# Substitutions in a nanobody against a Mucilaginibacter bulb-type lectin domain protein

A loop phenylalanine, touched by all three complementarity-determining regions (CDRs) of the starting nanobody, was the most distinctive residue of the site. The target was a bulb-type lectin domain-containing protein from Mucilaginibacter, possibly represented here by a single domain. All structures and effects on binding were computed, and none was measured.

Target sequence: MRYTIDLNKITLANGYSIEFNYKIKKTLTVHDVVIIVIDPPYDVIYNYNVFAISLTGDFLWRIGEIGSYCWESDHCPYVEAIVNENHELVLFNWCDTAVIVNYQTGQVIRTYQTK

Starting nanobody: EVQLVESGGGLVQAGGSLRLSCVASGITVGNSILAWYRQPPGNERDWVATISGTSANYADSVKGRFTVSRDNAKNTLYLQMNSLEPEDTATYYCWDYTRDIWGQGTLVTVSS

A model of the two together, with the target as the first chain:
């Protein structure tokens, strides 16, 4: 088992743990990168809610750290993460936007609207 | 309640060294994603270094000169700054990525 989840806490196989301020909604491992989607309360604006760490707990990136996506006044947290048919990491937010992200760096490659 | 309190700033001559401290309460430094940022006078906050897990990452402008570390027994994050340059003049802030919490900052002034 590579890691365990208990509410807001992820514990890695080496015993290192990270506690977030809100419940972990979903995790996804892409090669050696753990993608973590945080589930903020409905009444909190927390749109940069995706983190990536190594299997030893080293911080790799947080979504939105490279550029400002100005959804700060809207409740648009990410709610899902998948790897698509082209082996790309895709994040889906609450506001019908899909974001294709470099899984190693967190750089946003492109976005599109979902229907 | 979570608090981060920076200290150790001051006036230092170019080429000198300084160690900043960030004492945390309400969190455990050892299981948090923590960073140092700095805000030069009249400018935006710039990322300096991040520590989590077993390693740390640094901005290119400080690599080889600055070292971030933790002391879990004292629940404290440190920034060791060596070979300081006037361009390092800034207010230095401790940041908790996992909780989006800033410290109040500590001013570092590097004179020629």
């Amino acid at each position: 088992m590579r890691y365990t989840i208990d509410l807001n806490k992820i514990t890695l196989a080496n015993g290192y743990s990270i506690e977030f301020n809100y419940k972990i909604k979903k995790t996804l491992t892409v090669h050696d990168v753990v993608i973590i989607v945080i589930d903020p309360p409905y009444d909190v604006i927390y749109n940069y809610n995706v983190f990536a760490i190594s299997l030893t707990g080293d911080f790799l990136w947080r979504i939105g750290e490279i550029g400002s996506y100005c959804w700060e006044s809207d409740h648009c947290p990410y709610v899902e993460a998948i790897v698509n048919e082209n082996h790309e990491l895709v994040l889906f937010n609450w506001c019908d936007t899909a974001v294709i992200v470099n899984y190693q760096t967190g750089q946003v490659i492109r976005t599109y609207q979902t229907k | 309640e979570v608090q981060l309190v920076e200290s150790g700033g001051g006036l230092v001559q170019a080429g000198g060294s300084l160690r900043l401290s960030c004492v945390a309460s309400g969190i455990t430094v050892g299981n948090s994603i923590l960073a140092w940022y700095r805000q030069p006078p009249g400018n935006e906050r710039d990322w300096v270094a991040t520590i989590s897990g077993t390693s740390a990452n640094y901005a290119d402008s400080v690599k080889g000169r600055f070292t971030v570390s933790r002391d879990n027994a004292k629940n404290t994050l440190y920034l060791q700054m060596n070979s300081l340059e006037p361009e390092d003049t800034a207010t230095y802030y401790c940041w908790d990525y996992t909780r989006d919490i800033w410290g109040q900052g500590t001013l570092v002034t590097v004179s020629s």

Residues were numbered sequentially along each chain, without an antibody numbering scheme. In the starting model, CDR1 lay along the target strand from Tyr16 to Glu19, CDR2 met the loop from Gly57 to Phe59, and CDR3 reached Phe20, Asn21 and Arg62. Each mutant was made from, and compared with, the current lead, meaning the best design up to that point.

## CDR2 at target Phe59

T50Y ranked worse than the starting design, which remained the lead. Binder Thr50 had rested against target Phe59. Tyrosine kept that contact and, like binder Ser52, gained a hydrogen bond to the Phe59 backbone, but framework Arg70 lost its bond to target Tyr16. The larger ring may have shifted the surrounding fit, although the contacts did not clearly explain the result.

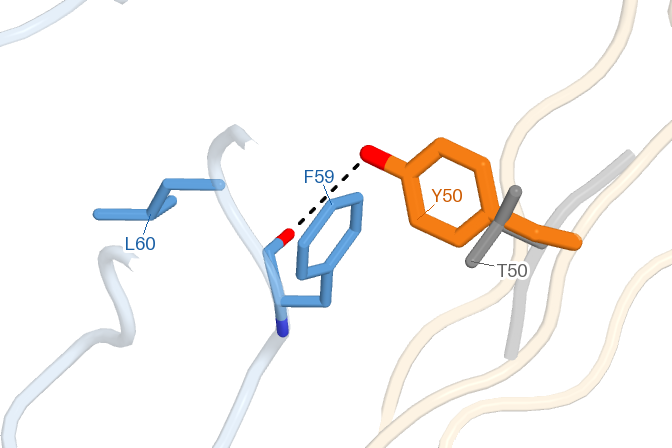
T50Y beside target Phe59 and Leu60, with the old side chain in gray, the new one in orange and target residues in blue. The close-ups each come from a single predicted structure, whose polar contacts are dashed; only those that persist from model to model count as bonds in the text.

## CDR3 at target Glu19 and Asn21

R99N was predicted to be tolerated, with no gain, and was not kept. Binder Arg99 had hydrogen-bonded to the backbone of target Glu19 and leaned on Asn21, whereas the shorter asparagine only grazed Asn21. Elsewhere, binder Asn31 gained a bond to the backbone of target Ser17. The arginine appeared dispensable.

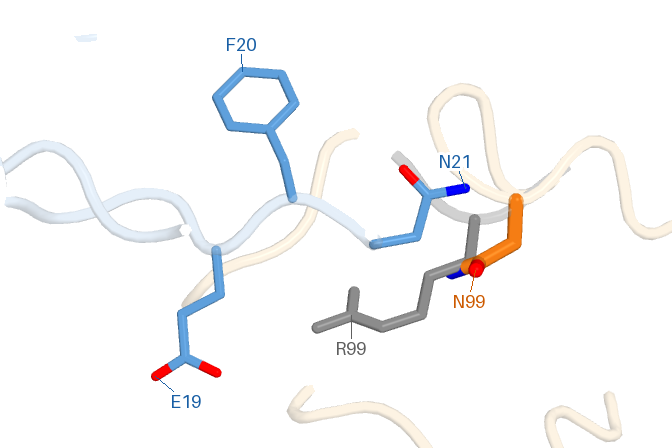
R99N with target Glu19, Phe20 and Asn21.

R99H scored above the starting design and became the current lead. Histidine gave up the bond to target Glu19 but stayed against Asn21. A compact ring may hold that contact with less loss of flexibility than arginine and more fully than asparagine, but no new contact accounted for the gain.

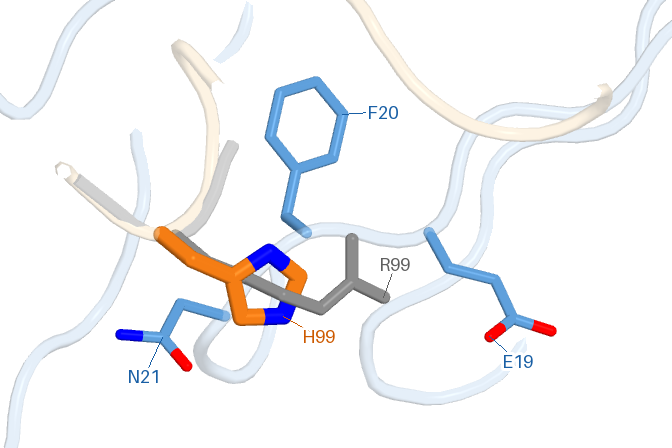
R99H with target Glu19, Phe20 and Asn21.

## CDR1 along the target strand

G30Y was computed to be favorable and joined His99 in the lead. Binder Gly30 had offered target Tyr16 only a backbone hydrogen bond. Tyrosine preserved it and laid its side chain against Tyr16, probably burying more aromatic surface. Other binder contacts also shifted: Ile33 reached target Phe20, Ser52 exchanged its packing against target Asp58 and Phe59 for a bond to the Phe59 backbone, and Arg70 lost its bond to target Tyr16.

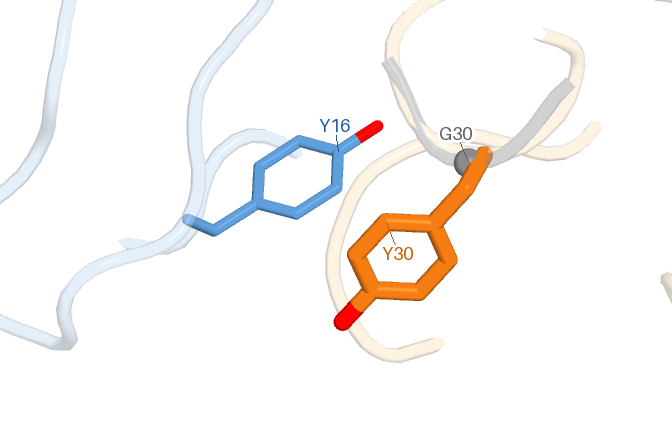
G30Y beside target Tyr16.

N31D was a far poorer predicted binder than the current lead and was discarded. Binder Asn31 had nestled against target Ser17, hydrogen-bonding to its side chain and backbone, and had paired backbone to backbone with Glu19. With aspartate the nanobody took a different pose, in which this residue only brushed target Asn21. Because the two side chains are nearly the same shape, a plausible cause was the negative charge introduced near target Glu19.

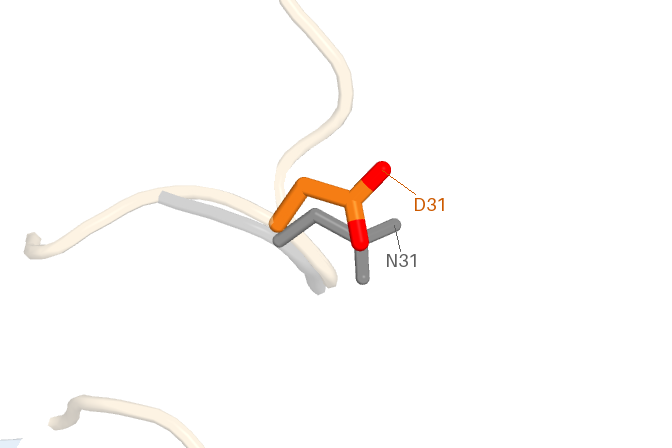
N31D, with the earlier binder laid onto the mutant's pose and no target residue close enough to draw.

Y30S scored below the current lead, so Tyr30 stayed. Serine retained the backbone bond to target Tyr16 without covering its side chain. The neighboring shifts seen with G30Y were reversed, and binder Asn31 lost its bond to the target Ser17 backbone. With both glycine and serine ranking behind tyrosine, the ring's contact with Tyr16 seemed the likely advantage.

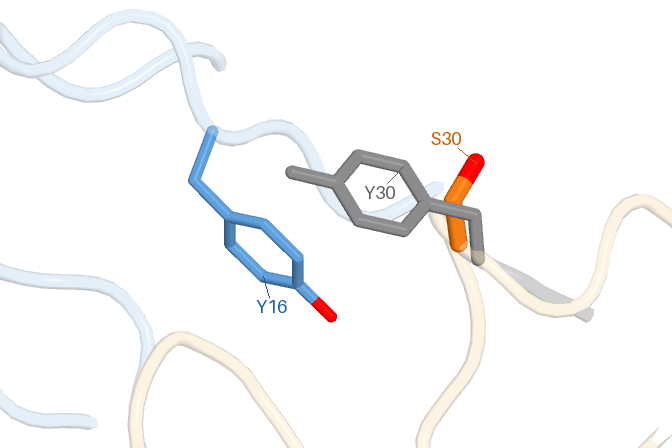
Y30S beside target Tyr16.

## The CDR2 tip at target Asp58

T54S ranked about level with the current lead and was not adopted. Binder residue 54 bonded to target Asp58 through its backbone in both designs, suggesting that the threonine methyl group contributed little.

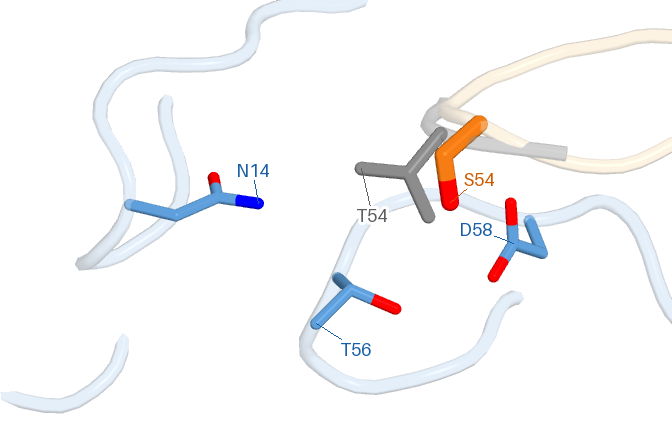
T54S with target Asn14, Thr56 and Asp58.

S55N was computed to be neutral, leaving the lead unchanged. Like binder Ser55, asparagine hydrogen-bonded to target Asp58 through both backbone and side chain. It also pressed against Asp58, with no evident benefit.

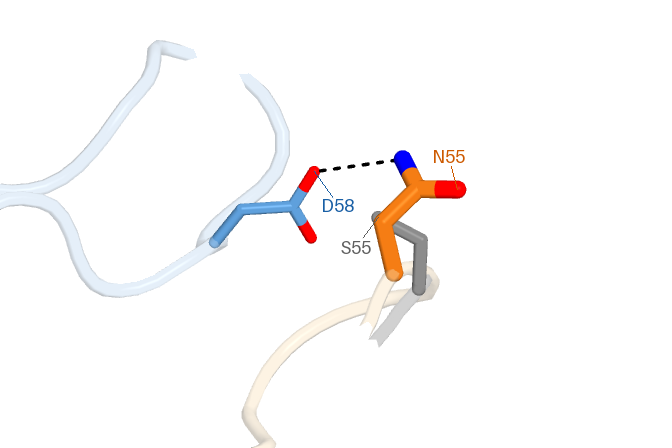
S55N beside target Asp58.

## CDR3 at target Arg62

D100F ranked far worse than the current lead and was rejected. Binder Asp100 had formed a salt bridge with target Arg62, which phenylalanine cannot make. The mutant could not be placed reliably on the target, so its contacts were unknown. Loss of the charge pair was a reasonable explanation, although the added bulk could also have mattered.

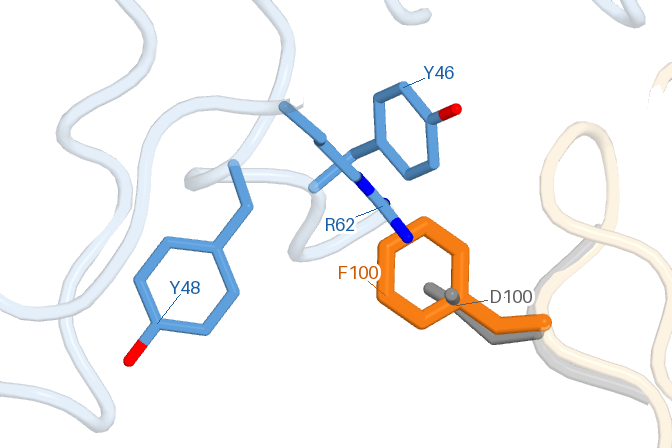
D100F laid onto the earlier design's pose, with target Tyr46, Tyr48 and Arg62.

## CDR1 and CDR2 around target Gly57 to Phe59

G53M was predicted to be severely damaging, and glycine was retained. The backbone of binder Gly53 had bonded to target Tyr16 and to the backbone of Gly57. Methionine replaced those bonds with packing against the same residues, and its backbone bonded to target Asp58 instead. Binder Ser52 gained contacts with target Asp58 and Phe59 but lost its bond to Gly57, while binder Ile33 and Thr98 lost their links to target Phe20 and Tyr46, respectively. Glycine probably allowed a close backbone approach that methionine obstructed.

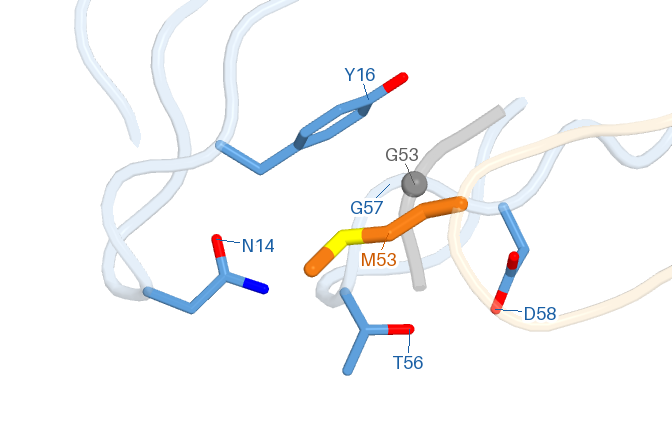
G53M among target Asn14, Tyr16, Thr56, Gly57 and Asp58.

I33F scored far below the current lead and was set aside. Binder Ile33 had occupied a hydrophobic patch formed by target Ile18, Phe20 and Phe59. Phenylalanine touched these and also reached target Ile53. However, binder Thr50 came away from target Phe59, and binder Ser52 and Gly53 lost their bonds to target Gly57. The ring apparently gained its extra contact by displacing CDR2.

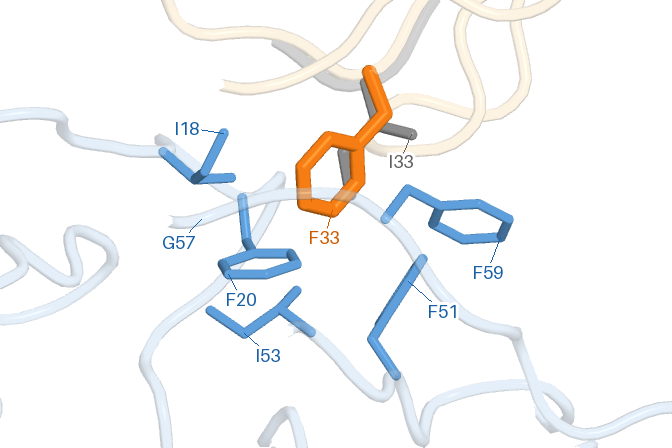
I33F among target Ile18, Phe20, Phe51, Ile53, Gly57 and Phe59.

I33Y was computed to be strongly unfavorable, so Ile33 remained. Tyrosine lost isoleucine's contact with target Phe20, lay against Ile18, Ile53 and the Gly57 to Phe59 loop, and made its own hydrogen bond to the Gly57 backbone. The same CDR2 contacts disappeared as with phenylalanine, which pointed to ring size as the shared problem.

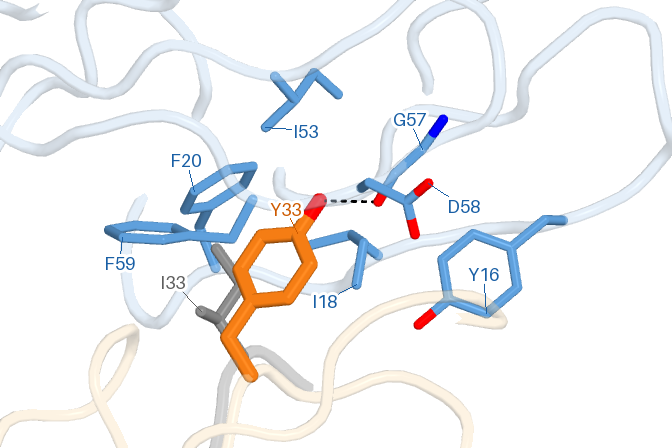
I33Y with target Ile18, Phe20, Ile53 and the Gly57 to Phe59 loop.

S55G scored about the same as the current lead and was not carried forward. Removing the binder's serine hydroxyl eliminated the side-chain bond to target Asp58, while the backbone bond survived. The hydroxyl seemed to add little, as is common where water can supply an equivalent bond.

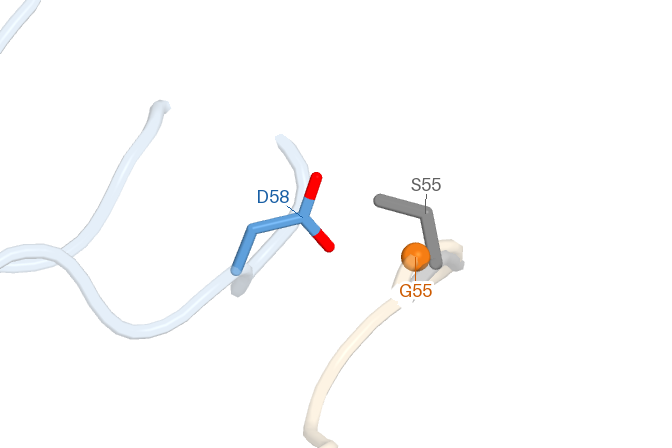
S55G beside target Asp58.

S52L gave a much poorer predicted binder and was dropped. Binder Ser52 had hydrogen-bonded to the backbone of target Gly57 and Phe59. Leucine, lacking a hydroxyl, instead lodged against target Tyr16, Ile18 and Phe59. Binder Gly53 lost its bond to target Gly57, binder Ile33 left target Ile18, and binder Asn31 gained contact with target Glu19 but lost its bond to the Ser17 side chain. A small polar residue appeared to seat this region better than a larger hydrophobic one.

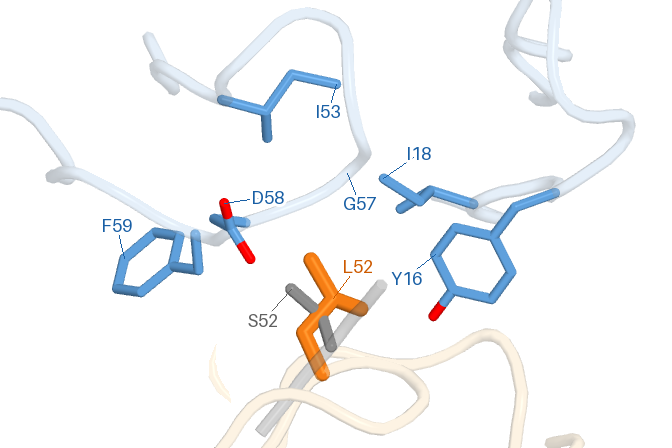
S52L among target Tyr16, Ile18, Ile53, Gly57, Asp58 and Phe59.

## CDR3 at target Phe20 and Phe51

T98I was predicted to be advantageous and entered the lead alongside Tyr30 and His99. Binder Thr98 had touched target Phe20 and used its backbone to bond to Asn21 and Tyr46. Isoleucine preserved these interactions and extended its packing to target Asn21 and Phe51, while binder Ile33 switched from target Phe20 to Phe51. Both side chains are beta-branched, so isoleucine probably filled the hydrophobic patch more completely without disturbing the backbone.

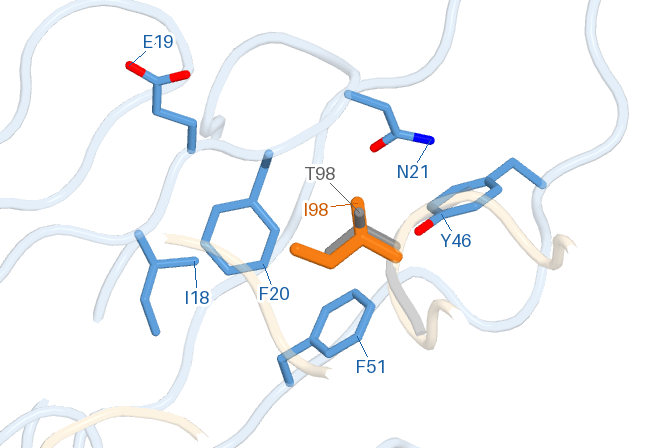
T98I with target Ile18, Glu19, Phe20, Asn21, Tyr46 and Phe51.

## Polar contacts of CDR1 and CDR2

S55N, now made in the Ile98 background, ranked about the same as the current lead and was not kept. Asparagine again preserved serine's bonds to target Asp58 and added packing there, while binder Thr54 lost a side-chain bond to Asp58. These changes either offset each other or mattered little.

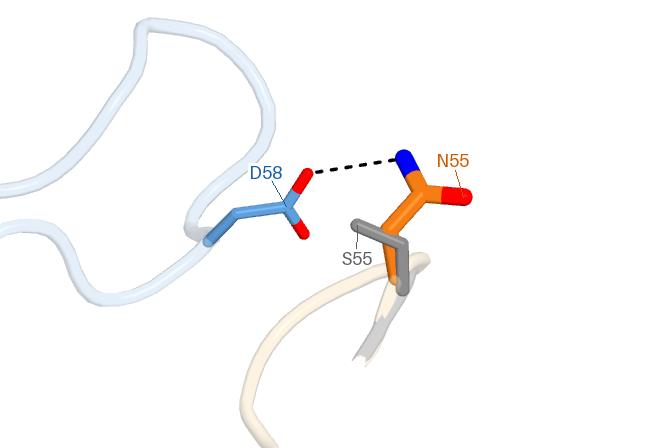
S55N in the Ile98 background, beside target Asp58.

T54S was predicted to be neutral in this background, and threonine stayed. In the current lead, binder Thr54 bonded to target Asp58 through both side chain and backbone. Serine kept only the backbone bond, and binder Ile33 lost contact with target Phe51. Neither loss carried an evident cost.

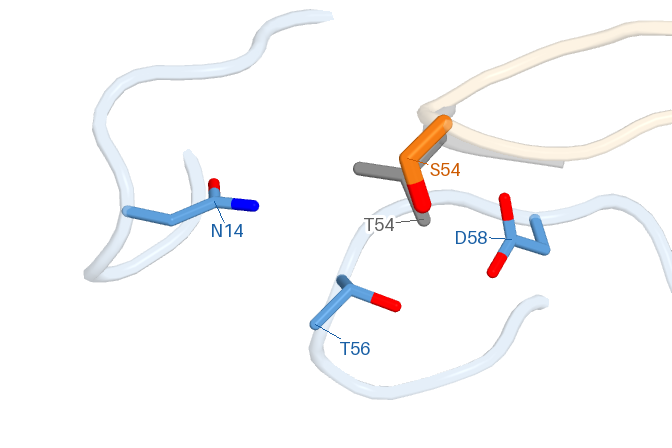
T54S in the Ile98 background, with target Asn14, Thr56 and Asp58.

N31S was predicted to be tolerated but did not displace the lead. Serine gave up the contacts of binder Asn31 with target Ser17 and maintained the backbone pairing with Glu19. This suggested that the earlier penalty for aspartate arose from its charge more than from losing the asparagine's interactions.

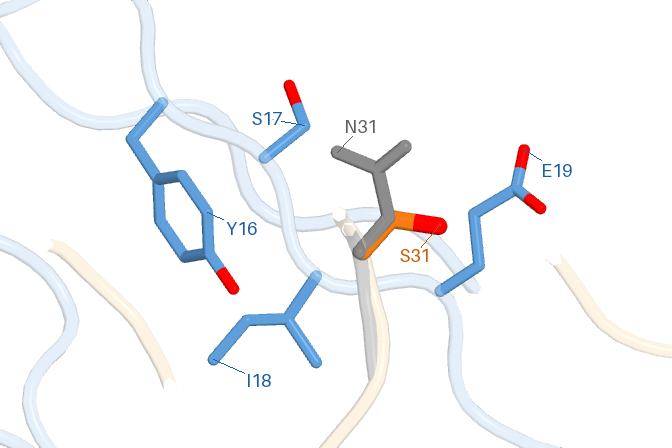
N31S along target Tyr16, Ser17, Ile18 and Glu19.

S52R ranked worse than the current lead and was not adopted. Arginine lay against target Asp58 and Phe59 and bonded to the Phe59 backbone, but lacked serine's bond to Gly57. Binder Ile33 lost contact with target Ile18 and Phe51, as did binder Thr50 with target Phe59, although binder Asn31 gained contact with target Glu19. As with leucine, added bulk probably loosened the adjacent hydrophobic packing.

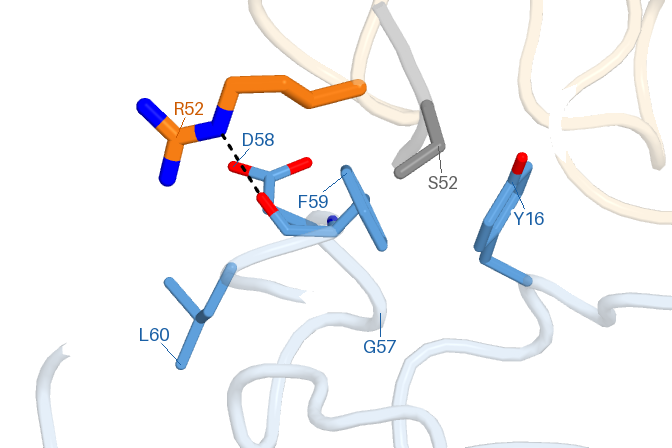
S52R with target Tyr16, Gly57, Asp58, Phe59 and Leu60.

## The interface as a whole

The best design combined G30Y, T98I and R99H. It ranked far better than the starting nanobody, and its interface was predicted with confidence.

Final nanobody: EVQLVESGGGLVQAGGSLRLSCVASGITVYNSILAWYRQPPGNERDWVATISGTSANYADSVKGRFTVSRDNAKNTLYLQMNSLEPEDTATYYCWDYIHDIWGQGTLVTVSS

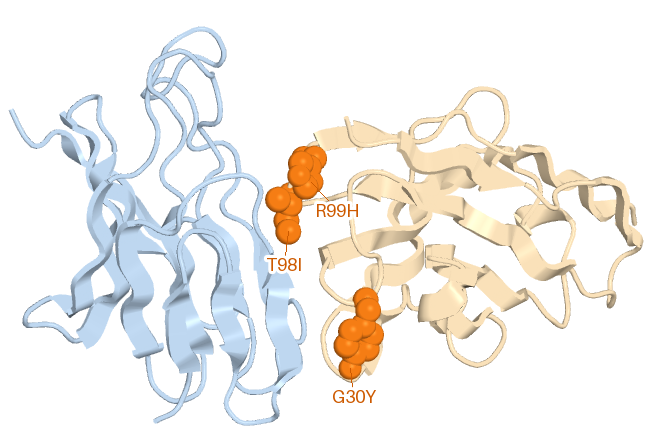
The final complex, with the target in pale blue, the binder in pale orange and the side chains introduced by G30Y, T98I and R99H as orange spheres.

The predictions favored a binder that covered the target's hydrophobic patch of Ile18, Phe20, Phe51 and Phe59 while preserving the backbone hydrogen bonds around it. Isoleucines at binder positions 33 and 98 suited that patch, with binder Thr50 and the unvaried Tyr97 also resting on Phe59. Around it, the preferred binder residues were tyrosine at 30 against target Tyr16, histidine at 99 against target Asn21, and aspartate at 100 opposite target Arg62. CDR2 fared best with a small hydroxyl side chain at 52 and glycine at 53, both bonded to the backbone of target Gly57.

Binder positions 31, 54 and 55 accepted the small, uncharged replacements tried, all of which kept their backbone bonds. The predictions disfavored aspartate at 31, aromatic rings at 33, 50 and 100, and bulky side chains at 52 and 53. At this site, extra contact tended to help predicted binding where it added hydrophobic packing and left CDR2 seated against the target loop.